Substitutions in an antibody Fv against an integrase zinc-binding domain-containing protein

The target is an integrase zinc-binding domain-containing protein from Paragonimus skrjabini miyazakii.

Target sequence, possibly a single domain: MEKLEEQIRNGWPDNARQVSEIIRPYFKVRDELTIDSGLVFRGERLVIPRAARKLTMQEVHRSHLGVGSCTRCAKNTVYWPGMTSHIKGFVSTCTVCKQYKTRQPNELLRNEHHPQMIASM

Starting Fv, numbered sequentially along each chain: VH: QVQLVQSGAEVKKPGSSVKVSCKASGGTFSNGAISWVRQAPGQGLEWMGGITPLRGTANYAQKFQGRVTITADESTSTAYMELSSLRSEDTAVYYCARGRGNQPTGTLGVWGQGTTVTVSS VL: QSVLTQPPSVSEAPRQRVTISCSGSSSNIGSYSVNWYQQLPGKAPKLLIYYNNNRHSGVSDRFSGSKSGTSASLAISGLQSEDEADYYCAAYDSSLNAAVFGGGTQLTVL

The two are predicted to dock like this:
Amino acid sequence: MEKLEEQIRNGWPDNARQVSEIIRPYFKVRDELTIDSGLVFRGERLVIPRAARKLTMQEVHRSHLGVGSCTRCAKNTVYWPGMTSHIKGFVSTCTVCKQYKTRQPNELLRNEHHPQMIASM
Amino acid sequence: QVQLVQSGAEVKKPGSSVKVSCKASGGTFSNGAISWVRQAPGQGLEWMGGITPLRGTANYAQKFQGRVTITADESTSTAYMELSSLRSEDTAVYYCARGRGNQPTGTLGVWGQGTTVTVSS
Amino acid sequence: QSVLTQPPSVSEAPRQRVTISCSGSSSNIGSYSVNWYQQLPGKAPKLLIYYNNNRHSGVSDRFSGSKSGTSASLAISGLQSEDEADYYCAAYDSSLNAAVFGGGTQLTVL
Repeated sequence: MEKLEEQIRNGWPDNARQVSEIIRPYFKVRDELTIDSGLVFRGERLVIPRAARKLTMQEVHRSHLGVGSCTRCAKNTVYWPGMTSHIKGFVSTCTVCKQYKTRQPNELLRNEHHPQMIASM
Repeated sequence: QVQLVQSGAEVKKPGSSVKVSCKASGGTFSNGAISWVRQAPGQGLEWMGGITPLRGTANYAQKFQGRVTITADESTSTAYMELSSLRSEDTAVYYCARGRGNQPTGTLGVWGQGTTVTVSS
Repeated sequence: QSVLTQPPSVSEAPRQRVTISCSGSSSNIGSYSVNWYQQLPGKAPKLLIYYNNNRHSGVSDRFSGSKSGTSASLAISGLQSEDEADYYCAAYDSSLNAAVFGGGTQLTVL
């Protein structure tokens, strides 16, 4: 994040090859990047440093909603390169969601003939 | 190419306020910061502050904090600088300048023609 | 007093080379890029050099910039009478969270 802030302070060269590899993923959105109160934004979206991306995805998926809902929530508030695919991977590997989905085959058999029994937490 | 046209010269009394306009034409208004720089007679350039139209946030030099207000109106492609509680020391030419990037503290690529503000009793 | 220090004036003969120095600190030139502006008499400033050594569009290759440590330099070769102007260095300063200018250097071509 400090190298991105430095690049923004210095401005942008004409070619992505003229910036460091760490910064290069931001080049295509460079016209939307700003610094405000020590934070980096893409428009209104807060740019999240690599170290905080997992915690951010945990917050976005707090209600265990699907990929579409989590992506829409994140796109309104935060940004980092590759964010959509990272959220997809995070949601797809969520153990809480997997445990709930794994139990549904057993509950489907019960639901055919009886009120659904609430199985999980 | 972006061009900046400023409002006309002003004569003001001490204790009053002045509001200088800066209209951008050619190019995209939101793709660069607008900064204000003044120059007292026979003196050097002094950065006052600027605005990032993309976020609508303004930054001010400490010397002017509390007396200067910088705003932008994207619908008219116009930035404004208002300086209050005028003193004779505020007599200067006031320039607006368009940044090469979105930081008002950065490189100033295009300059307006200047607006002379004279403060006298 | 300006945050960046420039000589108040320099002079040199036509067709010669002159350098204009700009001295700062680790909070500005030591960490951030330097810009140079030319102000012809009675005119608004215009950008000459950005990113320490990149010429702005339309600026003659007689102008060049450099930076070393906390100091920067503008060089003008092949001096012409139309180069008579005031020259300002500028940079971001992190301790002030502001743009800062040098005091300006008046160039005279003798």

All structures and binding changes here are computed predictions, not laboratory measurements.

What happens when heavy-chain Thr105Val is combined with light-chain Tyr92Gly? Thr105, in CDR-H3, only grazes target Arg9, while Tyr92, in CDR-L3, rests against that arginine and hydrogen bonds to it. The predicted effect is negative, and the starting design remains the baseline. The mutant has no reliable binding pose. Removing the ring beside Arg9 is a plausible cause, but the two substitutions cannot be judged separately.

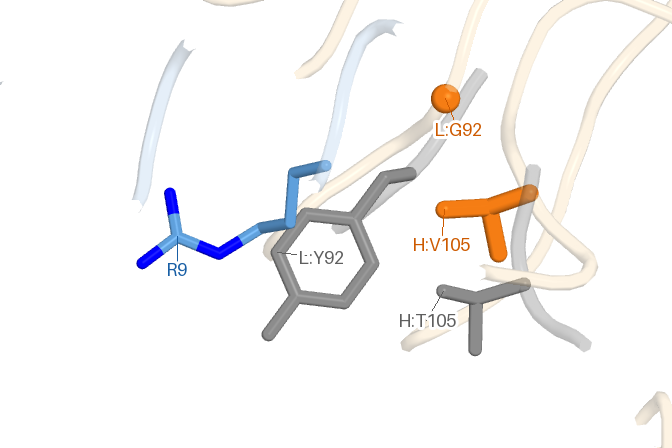
Light-chain Tyr92Gly and heavy-chain Thr105Val near target Arg9, with old side chains in gray, new ones in orange and target residues in blue. Each close-up shows one of several predicted models, with close polar atoms joined by dashes; some don't hold up in repeat predictions, and the text doesn't count them.

What about heavy-chain Ser30Arg, at a CDR-H1 position with no lasting target contact? It is predicted to be beneficial and becomes the baseline. Arg30 makes no lasting contact either, although heavy-chain Leu54 now leans on target Thr34. The contacts offer no clear explanation, but added positive charge may suit a target surface rich in acidic residues.

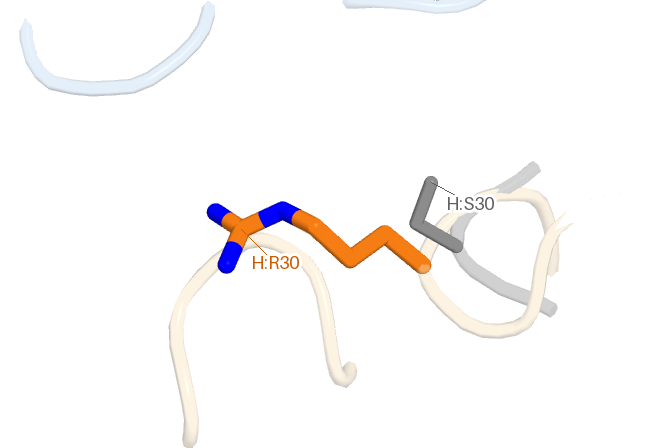
Heavy-chain Ser30Arg, with no target residue close enough to be drawn.

How does heavy-chain Gln103Trp fare alongside light-chain Tyr32Gln/Tyr92Trp? Gln103, in CDR-H3, touches target Ile8 and Ile35 and hydrogen bonds to the Ile35 backbone, while both tyrosines lie against target Arg9. This mutant is far inferior by the score. Trp103 touches Ile8, Arg9 and Ile35 but lacks the backbone bond. Trp92 stays on Arg9, Gln32 hydrogen bonds to target Asn10, and light-chain Tyr50 reaches target Pro13. The extra packing may not repay the lost bond, though any of the substitutions could be responsible.

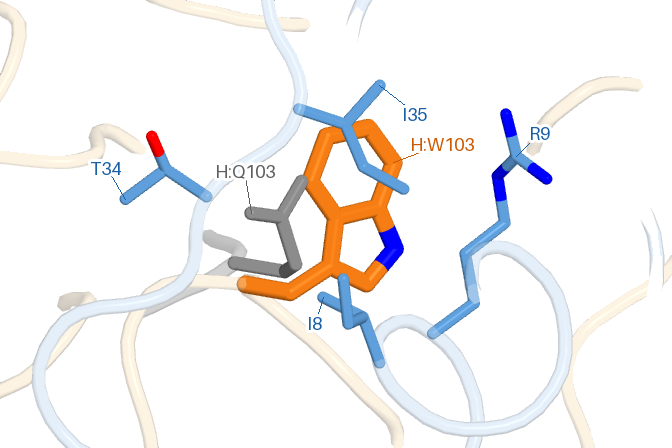
Heavy-chain Gln103Trp with target Ile8, Arg9, Thr34 and Ile35.

What follows from heavy-chain Asn31Tyr with light-chain Tyr32Asp? Asn31, in CDR-H1, has no consistent partner, and Tyr32, in CDR-L1, lies against target Arg9. The pair is predicted to stabilize the complex, and both are carried forward. Tyr31 packs against target Asp31. Asp32 forms a salt bridge with Arg9 and a hydrogen bond with target Asn10, which may offset its closeness to the negative charge of target Glu6. Heavy-chain Asn102 gains a backbone-to-backbone bond with target Ile8, while heavy-chain Gln103 loses touch with that residue. Both new side chains find partners, so neither can take sole credit.

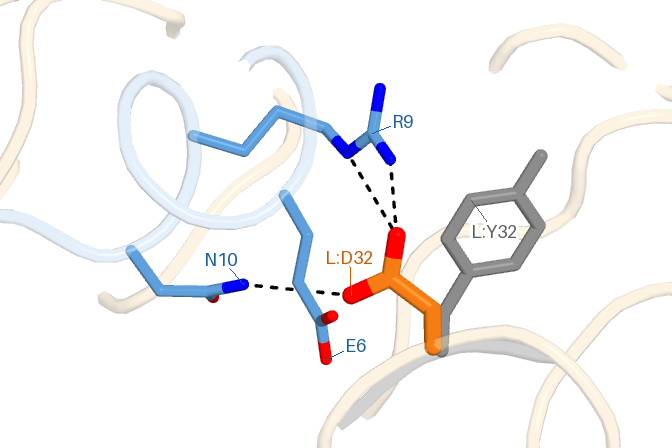
Light-chain Tyr32Asp with target Glu6, Arg9 and Asn10, the old binder laid onto the new pose.

What does heavy-chain Arg55Met do in CDR-H2? Arg55 forms salt bridges with target Asp36 and Glu44, hydrogen bonds to the backbone of target Gly43, and lies against target Thr34 and Phe41. The substitution is predicted to be deleterious. Met55 still touches Thr34, Gly43 and Glu44, but the salt bridges and hydrogen bond disappear, as does the bond between heavy-chain Asn102 and target Ile8. A long, uncharged side chain apparently cannot satisfy this acidic site.

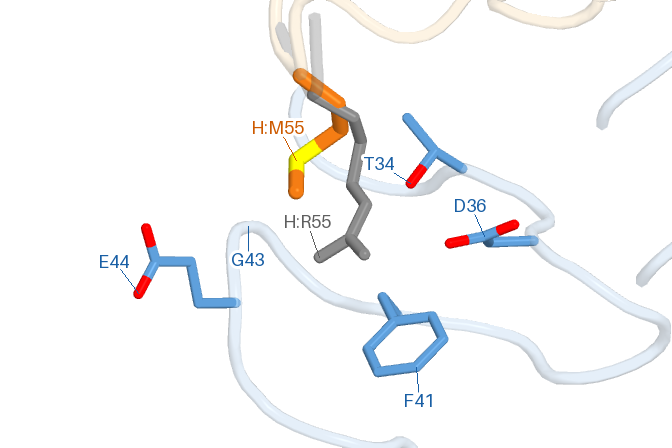
Heavy-chain Arg55Met with target Thr34, Asp36, Phe41, Gly43 and Glu44.

And heavy-chain Arg55Gly, replacing the same arginine that spans target Asp36 and Glu44? The predicted effect is strongly negative. Gly55 keeps no stable contact, and heavy-chain Thr52 also loses its hold on target Thr34. Since glycine fares worse than methionine, arginine probably contributes through the packing of its long side chain as well as through its charged tip.

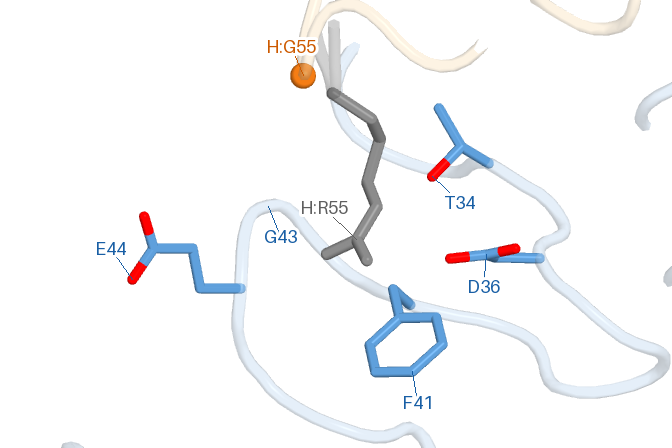
Heavy-chain Arg55Gly with target Thr34, Asp36, Phe41, Gly43 and Glu44.

What if heavy-chain Gln103Arg is paired with light-chain Tyr92Arg? Both original residues now touch target Arg9, and Gln103 also packs against target Ile35 and bonds to its backbone. The mutant is predicted to destabilize the complex severely, and no trustworthy pose emerges. Two new positive charges beside Arg9 would be expected to repel it, though their separate effects are unknown.

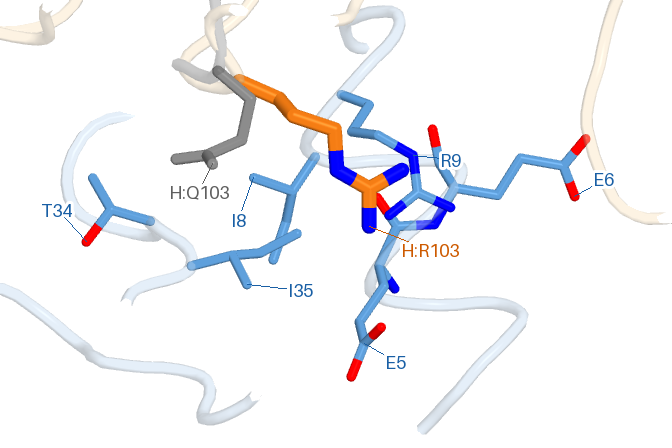
Heavy-chain Gln103Arg with target Glu5, Glu6, Ile8, Arg9, Thr34 and Ile35, the mutant laid onto the baseline pose.

What comes of heavy-chain Gly106Trp, at a CDR-H3 position that just brushes target Arg9 and Asn10? By the score, it is greatly inferior. Trp106 packs against Arg9 and makes a backbone-to-backbone bond with it, but the binder shifts. Heavy-chain Gln103 and Leu54 pick up target Trp12 and Gly43, respectively. Meanwhile, heavy-chain Arg100 loses its bond to the Asn10 backbone, and heavy-chain Asn102 loses its bonds to target Ile8 and Asp31. The large ring probably fits only by displacing the loop.

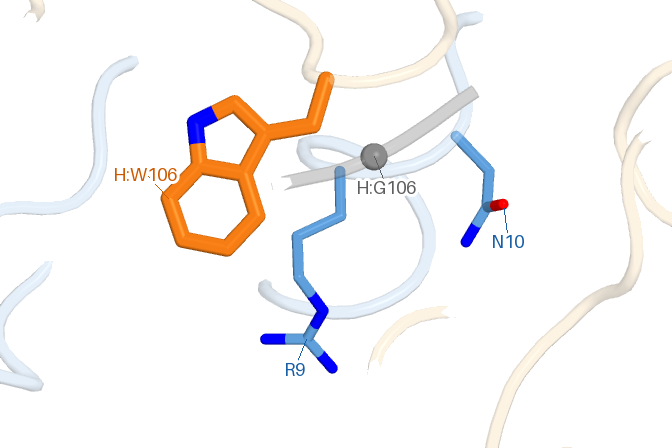
Heavy-chain Gly106Trp with target Arg9 and Asn10.

What is the effect of light-chain Tyr92Phe, which removes the hydroxyl from the ring lying against target Arg9? It is predicted to be neutral, and the baseline keeps tyrosine. Phe92 rests on Arg9 just as Tyr92 does. The hydroxyl therefore seems dispensable here, and either aromatic face can suit the arginine's flat, charged end.

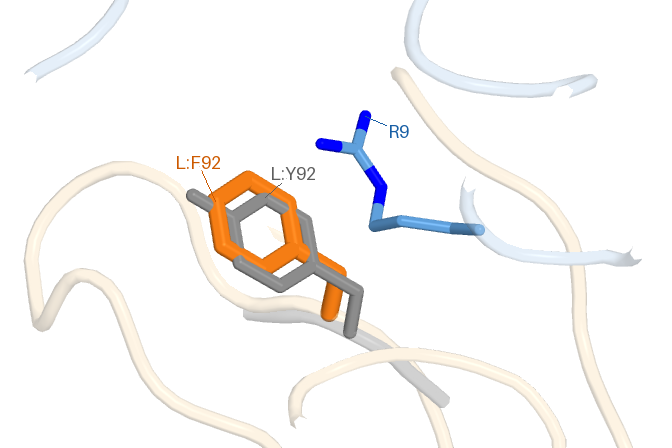
Light-chain Tyr92Phe with target Arg9.

How does heavy-chain Gly106Ser compare with the glycine skimming target Arg9 and Asn10? The predicted effect is negative, though milder than with tryptophan. Ser106 touches Arg9 and hydrogen bonds to its backbone, and light-chain Ser33 packs against target Glu6. Yet the bond between heavy-chain Asn102 and target Ile8 is lost again. Even a small side chain seems to disturb CDR-H3, perhaps because the loop needs glycine's compactness or backbone freedom.

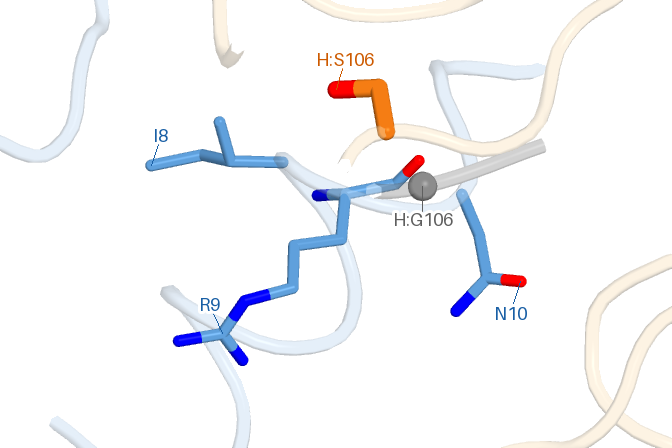
Heavy-chain Gly106Ser with target Ile8, Arg9 and Asn10.

What results from heavy-chain Gly106Pro together with light-chain Tyr92Leu? The glycine lightly touches target Arg9 and Asn10, and the tyrosine lies on Arg9. The combination is predicted to be highly deleterious, with no dependable pose. Proline restricts the backbone and leucine removes the aromatic face, so either or both may be at fault.

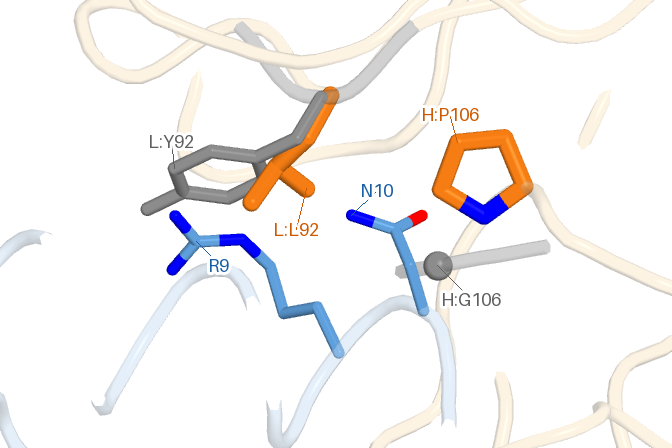
Light-chain Tyr92Leu and heavy-chain Gly106Pro with target Arg9 and Asn10, the mutant laid onto the baseline pose.

What about heavy-chain Arg55Leu/Gly101Asn/Gly106Asp? Arg55 pairs with target Asp36 and Glu44. Gly101, in CDR-H3, skims the target from Ile8 to Gly11, and Gly106 skims Arg9 and Asn10. The mutant ranks far below the baseline by the score, and its placement on the target is uncertain. Leucine cannot form salt bridges, and new side chains may crowd the loop. Because positions 55 and 106 are each sensitive alone, this says little about Gly101.

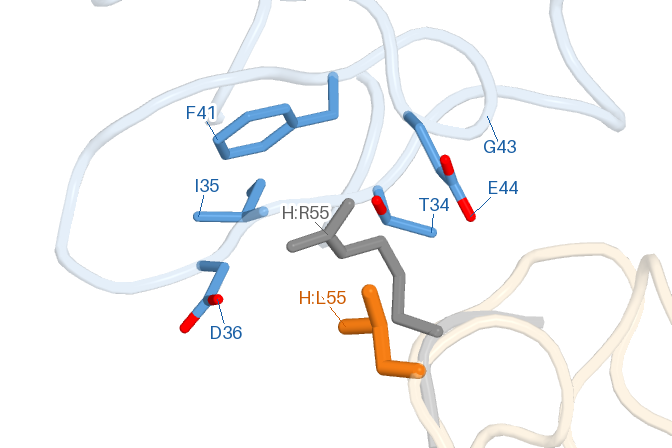
Heavy-chain Arg55Leu with target Thr34, Ile35, Asp36, Phe41, Gly43 and Glu44.

Where does heavy-chain Thr105Val/Gly106Arg with light-chain Asn35Asp lead? All three original residues make only glancing contact: Thr105 with target Arg9, Asn35 of CDR-L1 with target Asn10, and Gly106 with both. Marked destabilization of the complex is predicted, and no pose can be assigned with confidence. A bulky positive side chain at 106, beside Arg9, is a likely contributor, although the other substitutions may add to the loss.

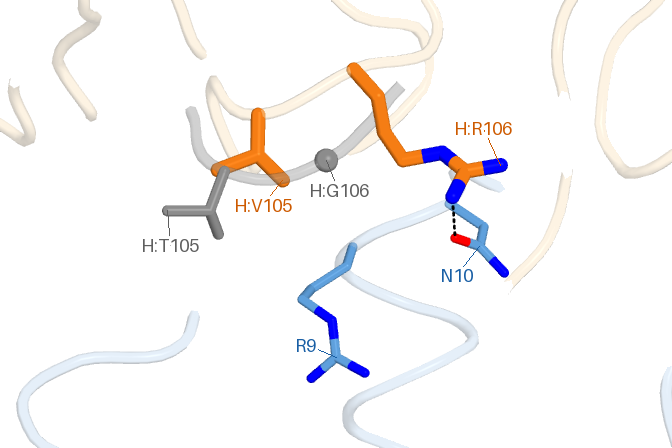
Heavy-chain Thr105Val/Gly106Arg with target Arg9 and Asn10.

What does light-chain Ser33Ile do in CDR-L1, where the serine's backbone hydrogen bonds to target Glu6? The predicted effect is positive, and the mutant becomes the baseline. That bond is no longer seen, but Ile33 packs against both Glu6 and target Asn10. These residues are one helical turn apart, and the branched side chain probably covers their carbon-bearing stems better than serine can.

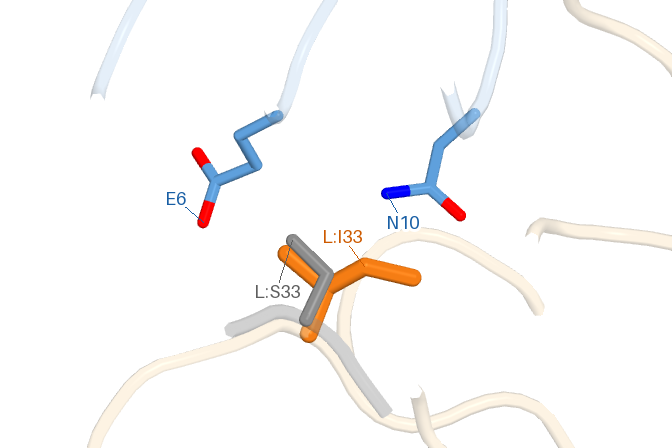
Light-chain Ser33Ile with target Glu6 and Asn10.

How does heavy-chain Thr52Ile/Pro53Leu/Gly109Asp fare? Thr52, in CDR-H2, touches target Thr34, while neighboring Pro53 and Gly109 of CDR-H3 have no regular target contact. The mutant is superior by the score, and all three substitutions are kept. Ile52 still touches Thr34, and Leu53 and Asp109 find no steady partners. Heavy-chain Arg100 gains packing with target Asn10 and a bond to the backbone of target Gly11. Heavy-chain Asn102 gives up Thr34 and bonds to the backbone of target Arg30. The benefit may come indirectly from how the loops sit, and it cannot be assigned to one substitution.

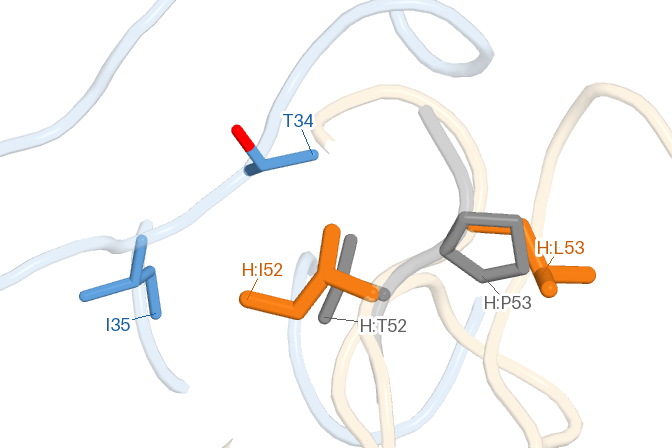
Heavy-chain Thr52Ile/Pro53Leu with target Thr34 and Ile35.

This mutant is the best design overall, far superior to the start by the score and with a confidently predicted interface. It carries heavy-chain Ser30Arg/Asn31Tyr/Thr52Ile/Pro53Leu/Gly109Asp and light-chain Tyr32Asp/Ser33Ile.

Final Fv: VH: QVQLVQSGAEVKKPGSSVKVSCKASGGTFRYGAISWVRQAPGQGLEWMGGIILLRGTANYAQKFQGRVTITADESTSTAYMELSSLRSEDTAVYYCARGRGNQPTGTLDVWGQGTTVTVSS VL: QSVLTQPPSVSEAPRQRVTISCSGSSSNIGSDIVNWYQQLPGKAPKLLIYYNNNRHSGVSDRFSGSKSGTSASLAISGLQSEDEADYYCAAYDSSLNAAVFGGGTQLTVL

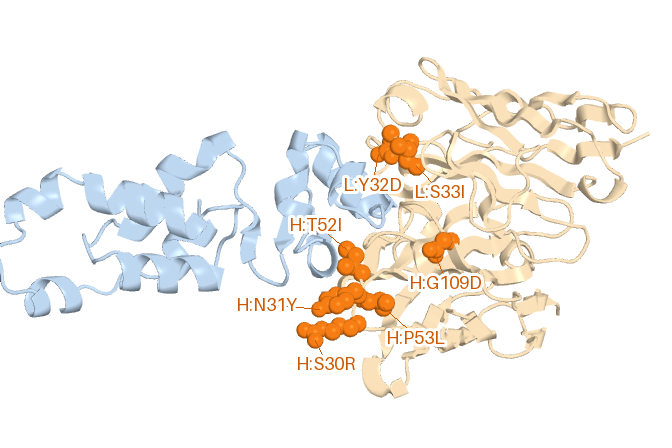
The final complex, with the target in pale blue, the binder in pale orange and side chains that differ from the start as orange spheres.

What, then, does this target want from a binder? The predictions favor a long, positive side chain at heavy-chain 55, where arginine reaches target Asp36 and Glu44. They favor glycine at heavy-chain 106, in a CDR-H3 whose polar residues bond to the target backbone: Arg100 to Asn10 through Trp12, Asn102 to Ile8, Arg30, Asp31 and Leu33, and Gln103 to Ile35. Around the target's Glu6, Arg9 and Asn10, the favored light chain has tyrosine or phenylalanine at 92 and a branched hydrophobic residue at 33. Heavy-chain Arg30 helps without steady contact. Light-chain Asp32 against target Arg9, heavy-chain Tyr31 against target Asp31 and heavy-chain Ile52 against target Thr34 are supported only as parts of combinations.

The predictions disfavor removing heavy-chain Arg55 or adding a side chain at heavy-chain 106. Less directly, they argue against replacing heavy-chain Gln103, losing the ring at light-chain 92, or placing positive charge beside target Arg9. New contacts appear to be a poor trade when they cost the hydrogen bonds between CDR-H3 and the target backbone.